Scientist: The target is bacterial 50S ribosomal protein L17, with this sequence: MRHRKKGRRLGRFSSEKNALMRNLLTSLFKYESVITTEAKAKELIPVAEKVISIARKQDINAIRRVSGIIYEKEVASKIFSSTDLFRKESGHFHVYKLGVRQGDGAPLVKIALIK

The starting minibinder is: DEEEEEEIIEELAEELEELLEKFAEIDEYADVIAEIAKDAMKRRDISMLRRLIRMLIKELEKEEEEEEEQ

A model of the two together, with the target as the first chain:
């Protein structure tokens, strides 16, 4: 069996894209909302739902996995302590369209955590 | 019965502290568990405290078994 290196995180994203995703995830759970482009939001929401699904197990492996993804340990503990998140299987986020960003016209959205 | 509940929480907190000290020697995420435990104590969530204790005991027993197999 091949041995995998420690430190693998959100699947096989590039290191720059992985860091961006982790920053967005950490902010989303910390502030319960985040503003980003629509393209990034489409990538972020399935990953955020996965984090909640992992945390639902409430075991040591779940704690290790979520803590490896979320930069701030206080935010990781908040996820595990927020038992209201575990009442439903999915649909934890709502997306509000905010128009377009000046300069490049990228569509902006606000993602809000719905408990 | 708040006096019984408070005594139970104190006993669970003492056990958790001892288990967390041992677990911190073998796992870097012990501090995340400590934060969860701290919140559970504030909320007086006895069920969560017992779950954390069982989790830590199980992991410390796994570590002991792995050392014996080396």

Colleague: Every structure and every verdict on binding here comes from computation, and none from experiment.

Scientist: What does E28->M do in the binder?

Colleague: It is predicted to be harmless, and the reference stays. Neither glutamate nor methionine at this loop position keeps up a contact with the target. Binder V32 loses its contact with target S77, at no apparent cost.

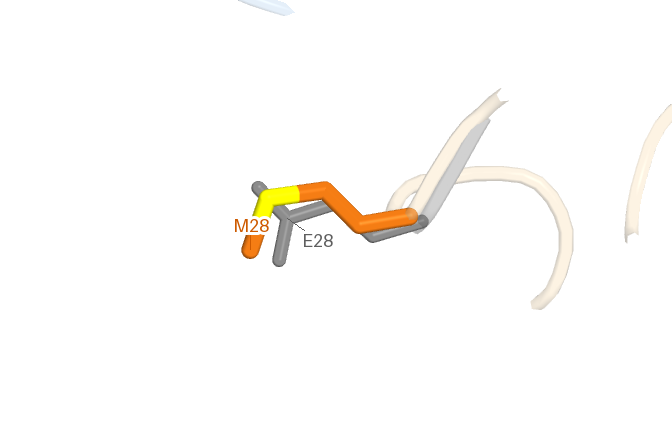
E28->M, with no target residue near enough to draw; close-ups show the old side chain gray, the new one orange and target residues blue. In every panel, a dashed line is a polar contact in that particular model; the description keeps to bonds found in a majority of the models.

Scientist: And E59->W, in the binder's third helix?

Colleague: That variant underperforms in silico. The glutamate lies against target I60 and forms a salt bridge with target R64. Tryptophan is bulkier and has no charge to offer, but the variant's position on the target is too uncertain to say what it touches.

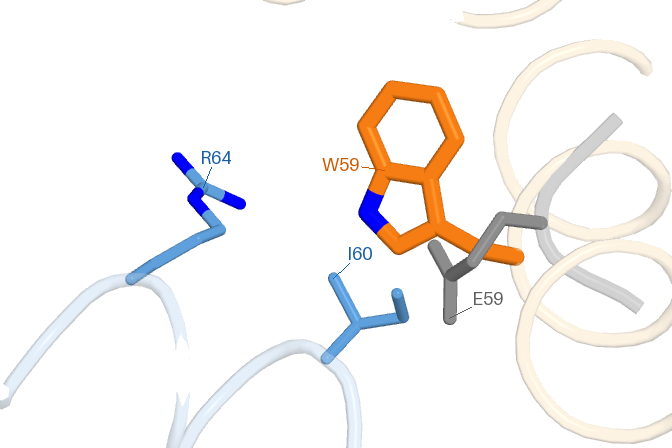
E59->W with target I60 and R64.

Scientist: What about I57->T, in the same helix?

Colleague: It is superior by the score and becomes the reference. Neither side chain has a lasting contact with the target, so the contacts don't explain the gain.

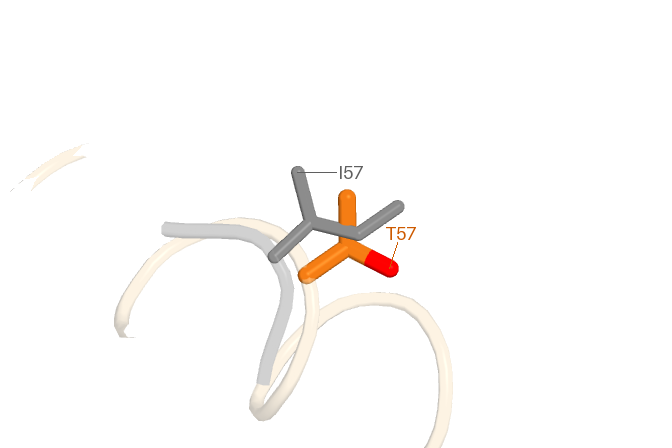
I57->T, with no target residue near enough to draw.

Scientist: With T57 in place, how does R43->Q fare?

Colleague: It is predicted to be tolerated, without displacing the reference. The arginine, in the second helix, has no regular partner on the target, and glutamine only grazes target S81. The positive charge seems to matter little here.

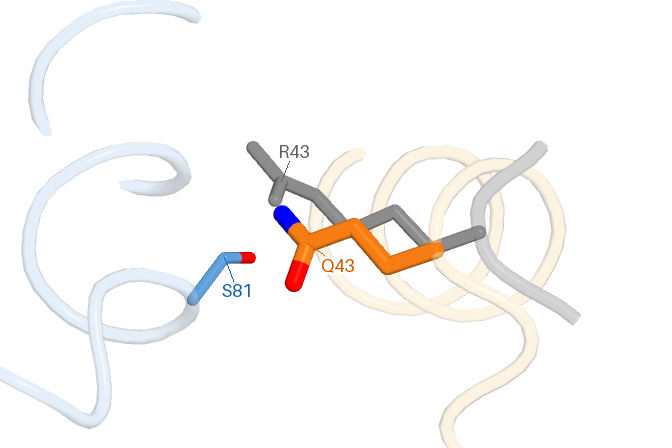
R43->Q with target S81.

Scientist: What happens with M55->I?

Colleague: The score is about level, so M55 stays. From the third helix, methionine reaches target D59, I60 and I63, while the shorter, branched isoleucine meets only I60. Binder V32 also loses target S77. A hydrophobic contact with I60 may be all this position needs to supply.

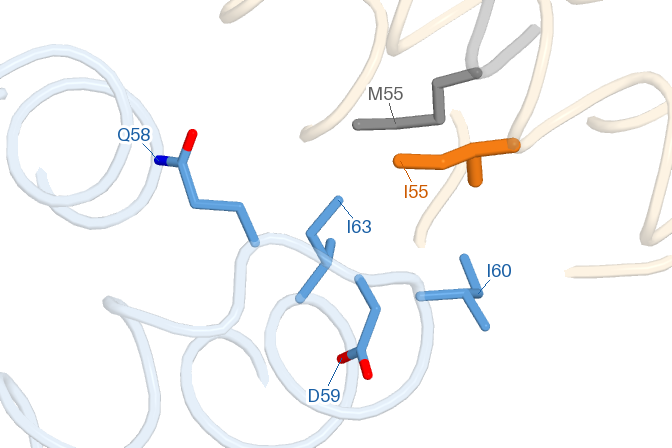
M55->I with target Q58, D59, I60 and I63.

Scientist: And E59->I?

Colleague: This mutation is predicted to be harmful. Isoleucine still rests against target I60, but it cannot form the salt bridge with target R64. I infer that hydrophobic contact alone doesn't replace glutamate, whose side chain offers both a short carbon stretch and a charged tip.

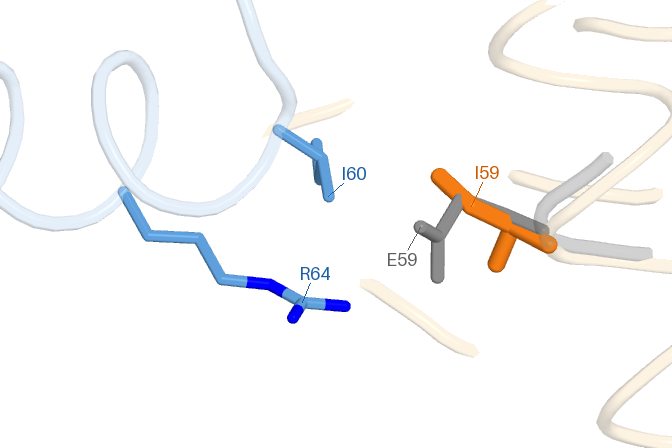
E59->I with target I60 and R64.

Scientist: How about E59->P?

Colleague: Proline is inferior by the score. The bridge to target R64 disappears and only a faint contact with target I60 remains, although binder I33 now reaches I60. Proline can disturb a helix too, but the loss of glutamate is what all the substitutions here share.

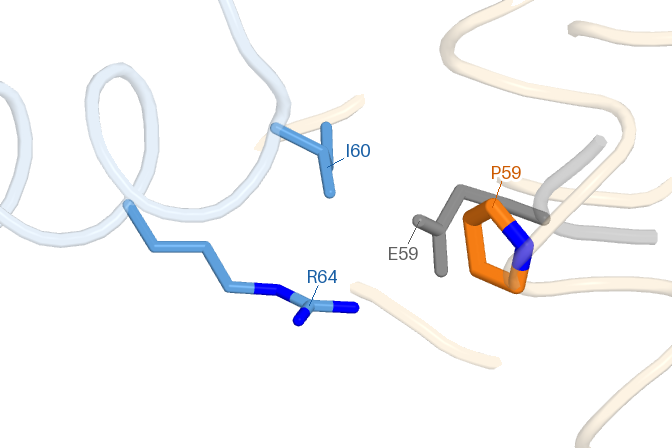
E59->P with target I60 and R64.

Scientist: What does Y29->D do, in the loop before the second helix?

Colleague: It underperforms in silico. Tyrosine lies against target R64 and S67, whereas aspartate keeps only R64. An acid beside an arginine may look attractive, but no salt bridge appears, and the ring's broad surface probably suits this spot better.

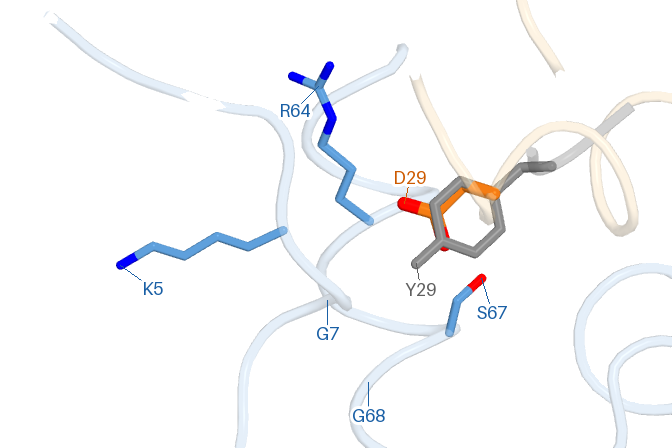
Y29->D with target K5, G7, R64, S67 and G68.

Scientist: And F23->A, in the first helix?

Colleague: It is predicted to be damaging. Phenylalanine leans on target I60, and alanine is too short to hold any contact. Binder I33 picks up I60, but that apparently doesn't make up for the missing hydrophobic ring.

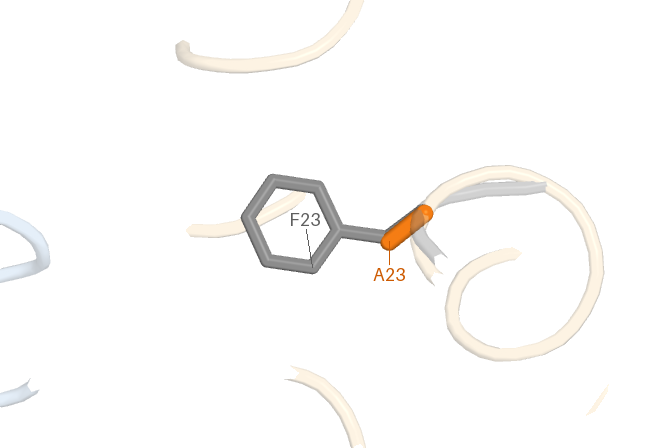
F23->A, with the old binder laid onto the new pose and no target residue near enough to draw.

Scientist: What comes of D39->S, in the second helix?

Colleague: It is about even in silico, and the reference keeps D39. Aspartate forms a hydrogen bond with target S81, which serine merely brushes. That bond seems to contribute little.

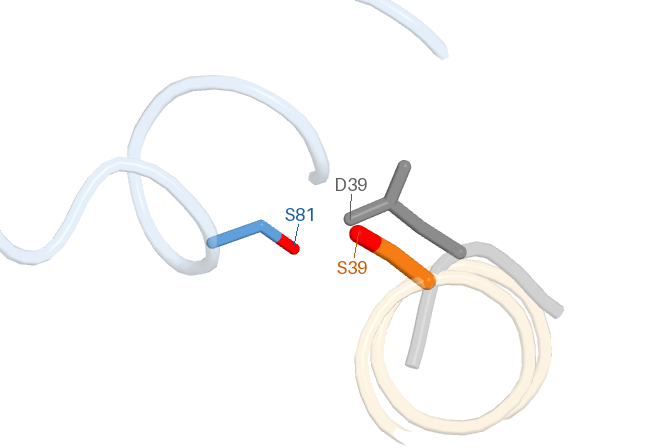
D39->S with target S81.

Scientist: How does the loop mutation D27->E come out?

Colleague: It is predicted to be harmless, though not adopted. Aspartate forms a salt bridge with target R64, while the longer glutamate finds no settled partner. Binder E59 loses its bridge to R64 as well. Meanwhile, binder Y29 trades target S67 for I60, and binder V32 gains target A76. Those new contacts may compensate, so the bridges don't look indispensable in every arrangement.

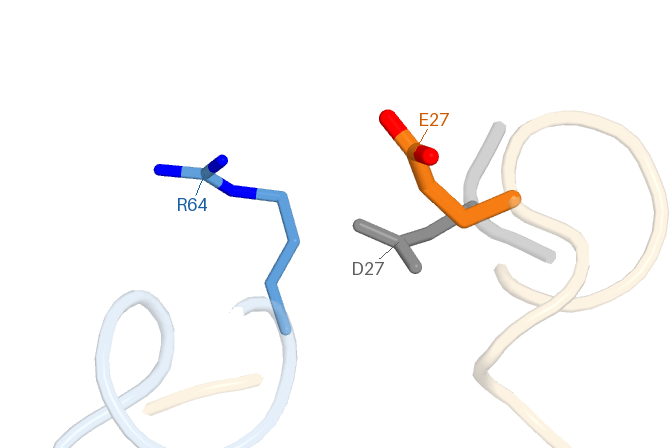
D27->E with target R64.

Scientist: What about E35->Q, in the second helix?

Colleague: It outperforms the reference in silico and takes its place. The glutamate sits close to target E74, negative charge beside negative charge. Glutamine, similar in size but neutral, settles against target K73, E74 and S77, with a hydrogen bond to S77 that involves the backbone. Binder D39 and R43 gain hydrogen bonds to target S77 and S81 respectively, while binder V32 loses S77. Relieving the repulsion plausibly lets this helix sit more comfortably.

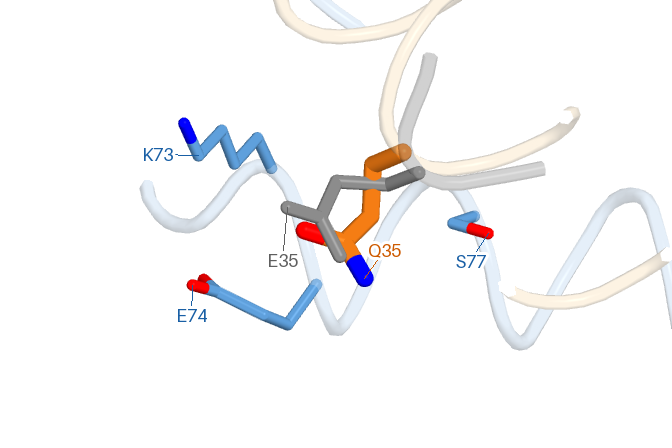
E35->Q with target K73, E74 and S77.

Scientist: On that background, what does V32->L do?

Colleague: It is inferior by the score, and by a wide margin. Valine, in the second helix, touches only target I63. Leucine adds target K73, A76 and S77, yet the salt bridge between binder E59 and target R64 is lost. The larger side chain may be wedging the surfaces out of their preferred fit.

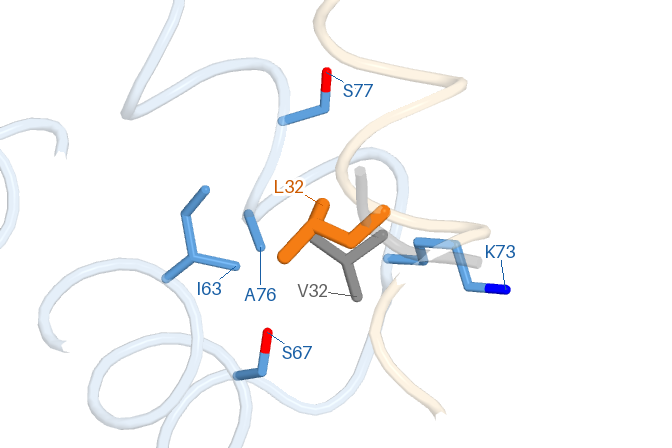
V32->L with target I63, S67, K73, A76 and S77.

Scientist: And E59->L?

Colleague: It is predicted to be very damaging. Like isoleucine, leucine keeps target I60 and gives up the salt bridge with target R64. Every replacement tried here removes the negative charge and falls behind, which suggests an acid is preferred, although D27->E shows that the bridge itself may not be the whole reason.

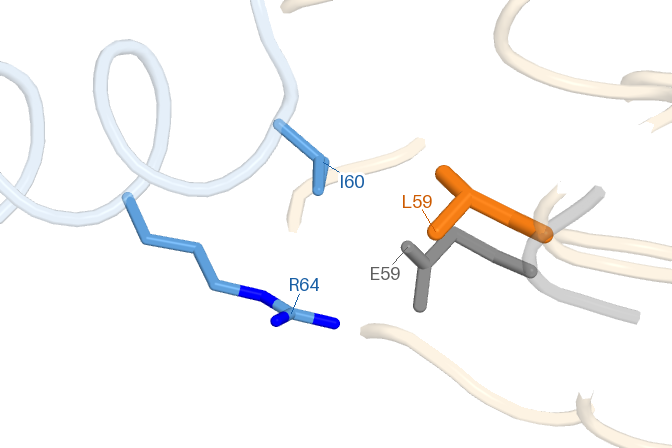
E59->L with target I60 and R64.

Scientist: How does I33->V fare, in the second helix?

Colleague: It is predicted to be advantageous, and V33 joins T57 and Q35 in the reference. Isoleucine touches target I60 and I63, while valine, one carbon smaller, touches only I63. The lost contact doesn't explain the gain, though a smaller side chain might ease crowding near I60.

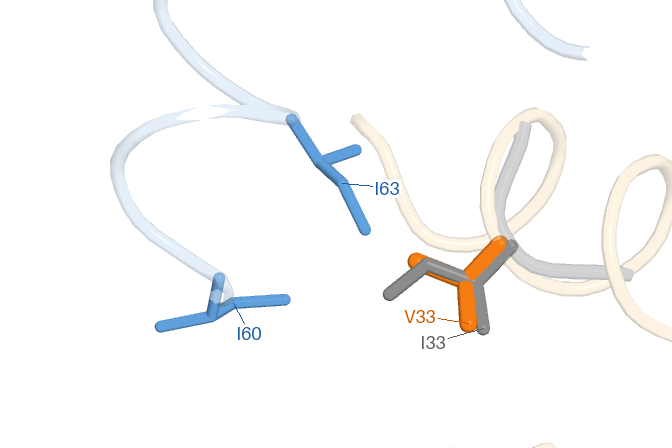
I33->V with target I60 and I63.

Scientist: What is the effect of Y29->E?

Colleague: The variant underperforms badly in silico. Like aspartate, glutamate keeps target R64 without forming a salt bridge and loses target S67. Binder V32 gains target K73, evidently without rescuing it. Both acids point to the value of tyrosine's ring, or to the cost of another negative charge in this loop.

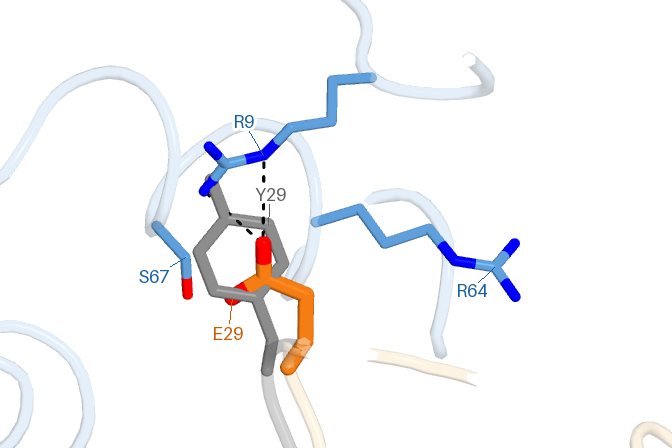
Y29->E with target R9, R64 and S67, the old binder laid onto the new pose.

Scientist: And Q35->A?

Colleague: It is predicted to be harmful. Glutamine fits against target K73, E74 and S77, while alanine just skims the last two. Binder D39 also loses its hydrogen bond to S77. Binder D31 gains a salt bridge with K73 and binder V32 gains K73 and S77, but that isn't enough. Since alanine is neutral too, glutamine probably contributes its own contacts besides avoiding repulsion.

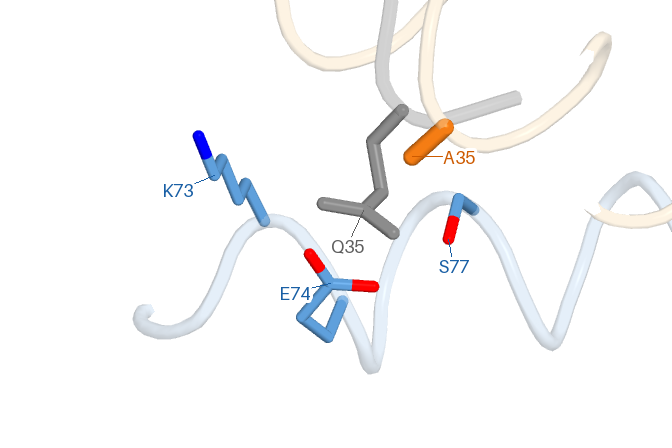
Q35->A with target K73, E74 and S77.

Scientist: What does I36->W do, in the same helix?

Colleague: By the score it is far inferior. Isoleucine nestles among target I63, S77 and F80. Tryptophan keeps I63 and F80, gives up S77 and reaches target Q58 and S81, while binder V32 gains target K73 and S77. The big ring probably overfills the site, so the extra contacts bring no predicted benefit.

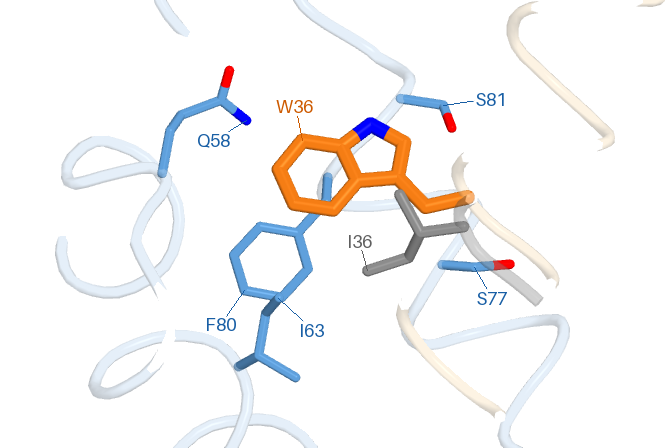
I36->W with target Q58, I63, S77, F80 and S81.

Scientist: Which design comes out best overall?

Colleague: The one carrying I57->T, E35->Q and I33->V. It is far superior to the start by the score, and its interface is predicted with confidence. Its sequence is: DEEEEEEIIEELAEELEELLEKFAEIDEYADVVAQIAKDAMKRRDISMLRRLIRMLTKELEKEEEEEEEQ

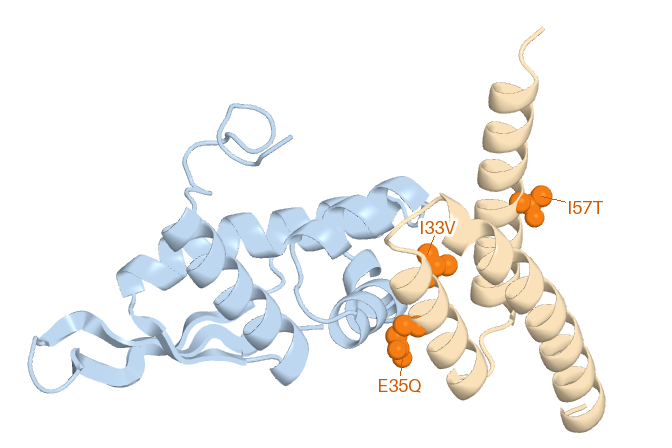
The final complex, with the target pale blue, the binder pale orange and the side chains that differ from the start as orange spheres.

Scientist: So what does this target want from a binder?

Colleague: The predictions favor a well-fitted hydrophobic cover over target I60, I63 and F80. Binder F23 and M55 meet I60, and binder V32, V33 and I36 gather around I63, with I36 also reaching F80. Size seems decisive: phenylalanine is favored over alanine at 23, but valine over the larger residues tried at 32 and 33, and isoleucine over tryptophan at 36. Position 55 accepts methionine or isoleucine.

Around target R64, they favor glutamate at binder 59 and tyrosine at 29, whose side chain also covers target S67. Binder D27 adds a salt bridge, though glutamate is tolerated there. Facing target K73, E74 and S77, binder 35 does best with glutamine, which is neutral and long enough to make contact. Binder positions 28, 39 and 43 tolerate the changes tried, and threonine is favored at 57 for reasons the contacts don't reveal.

The predictions argue against an acid at binder 35 or 29, nonpolar replacements at 59, alanine at 23 or 35, and extra bulk at 32 or 36, even when that bulk touches more of the target.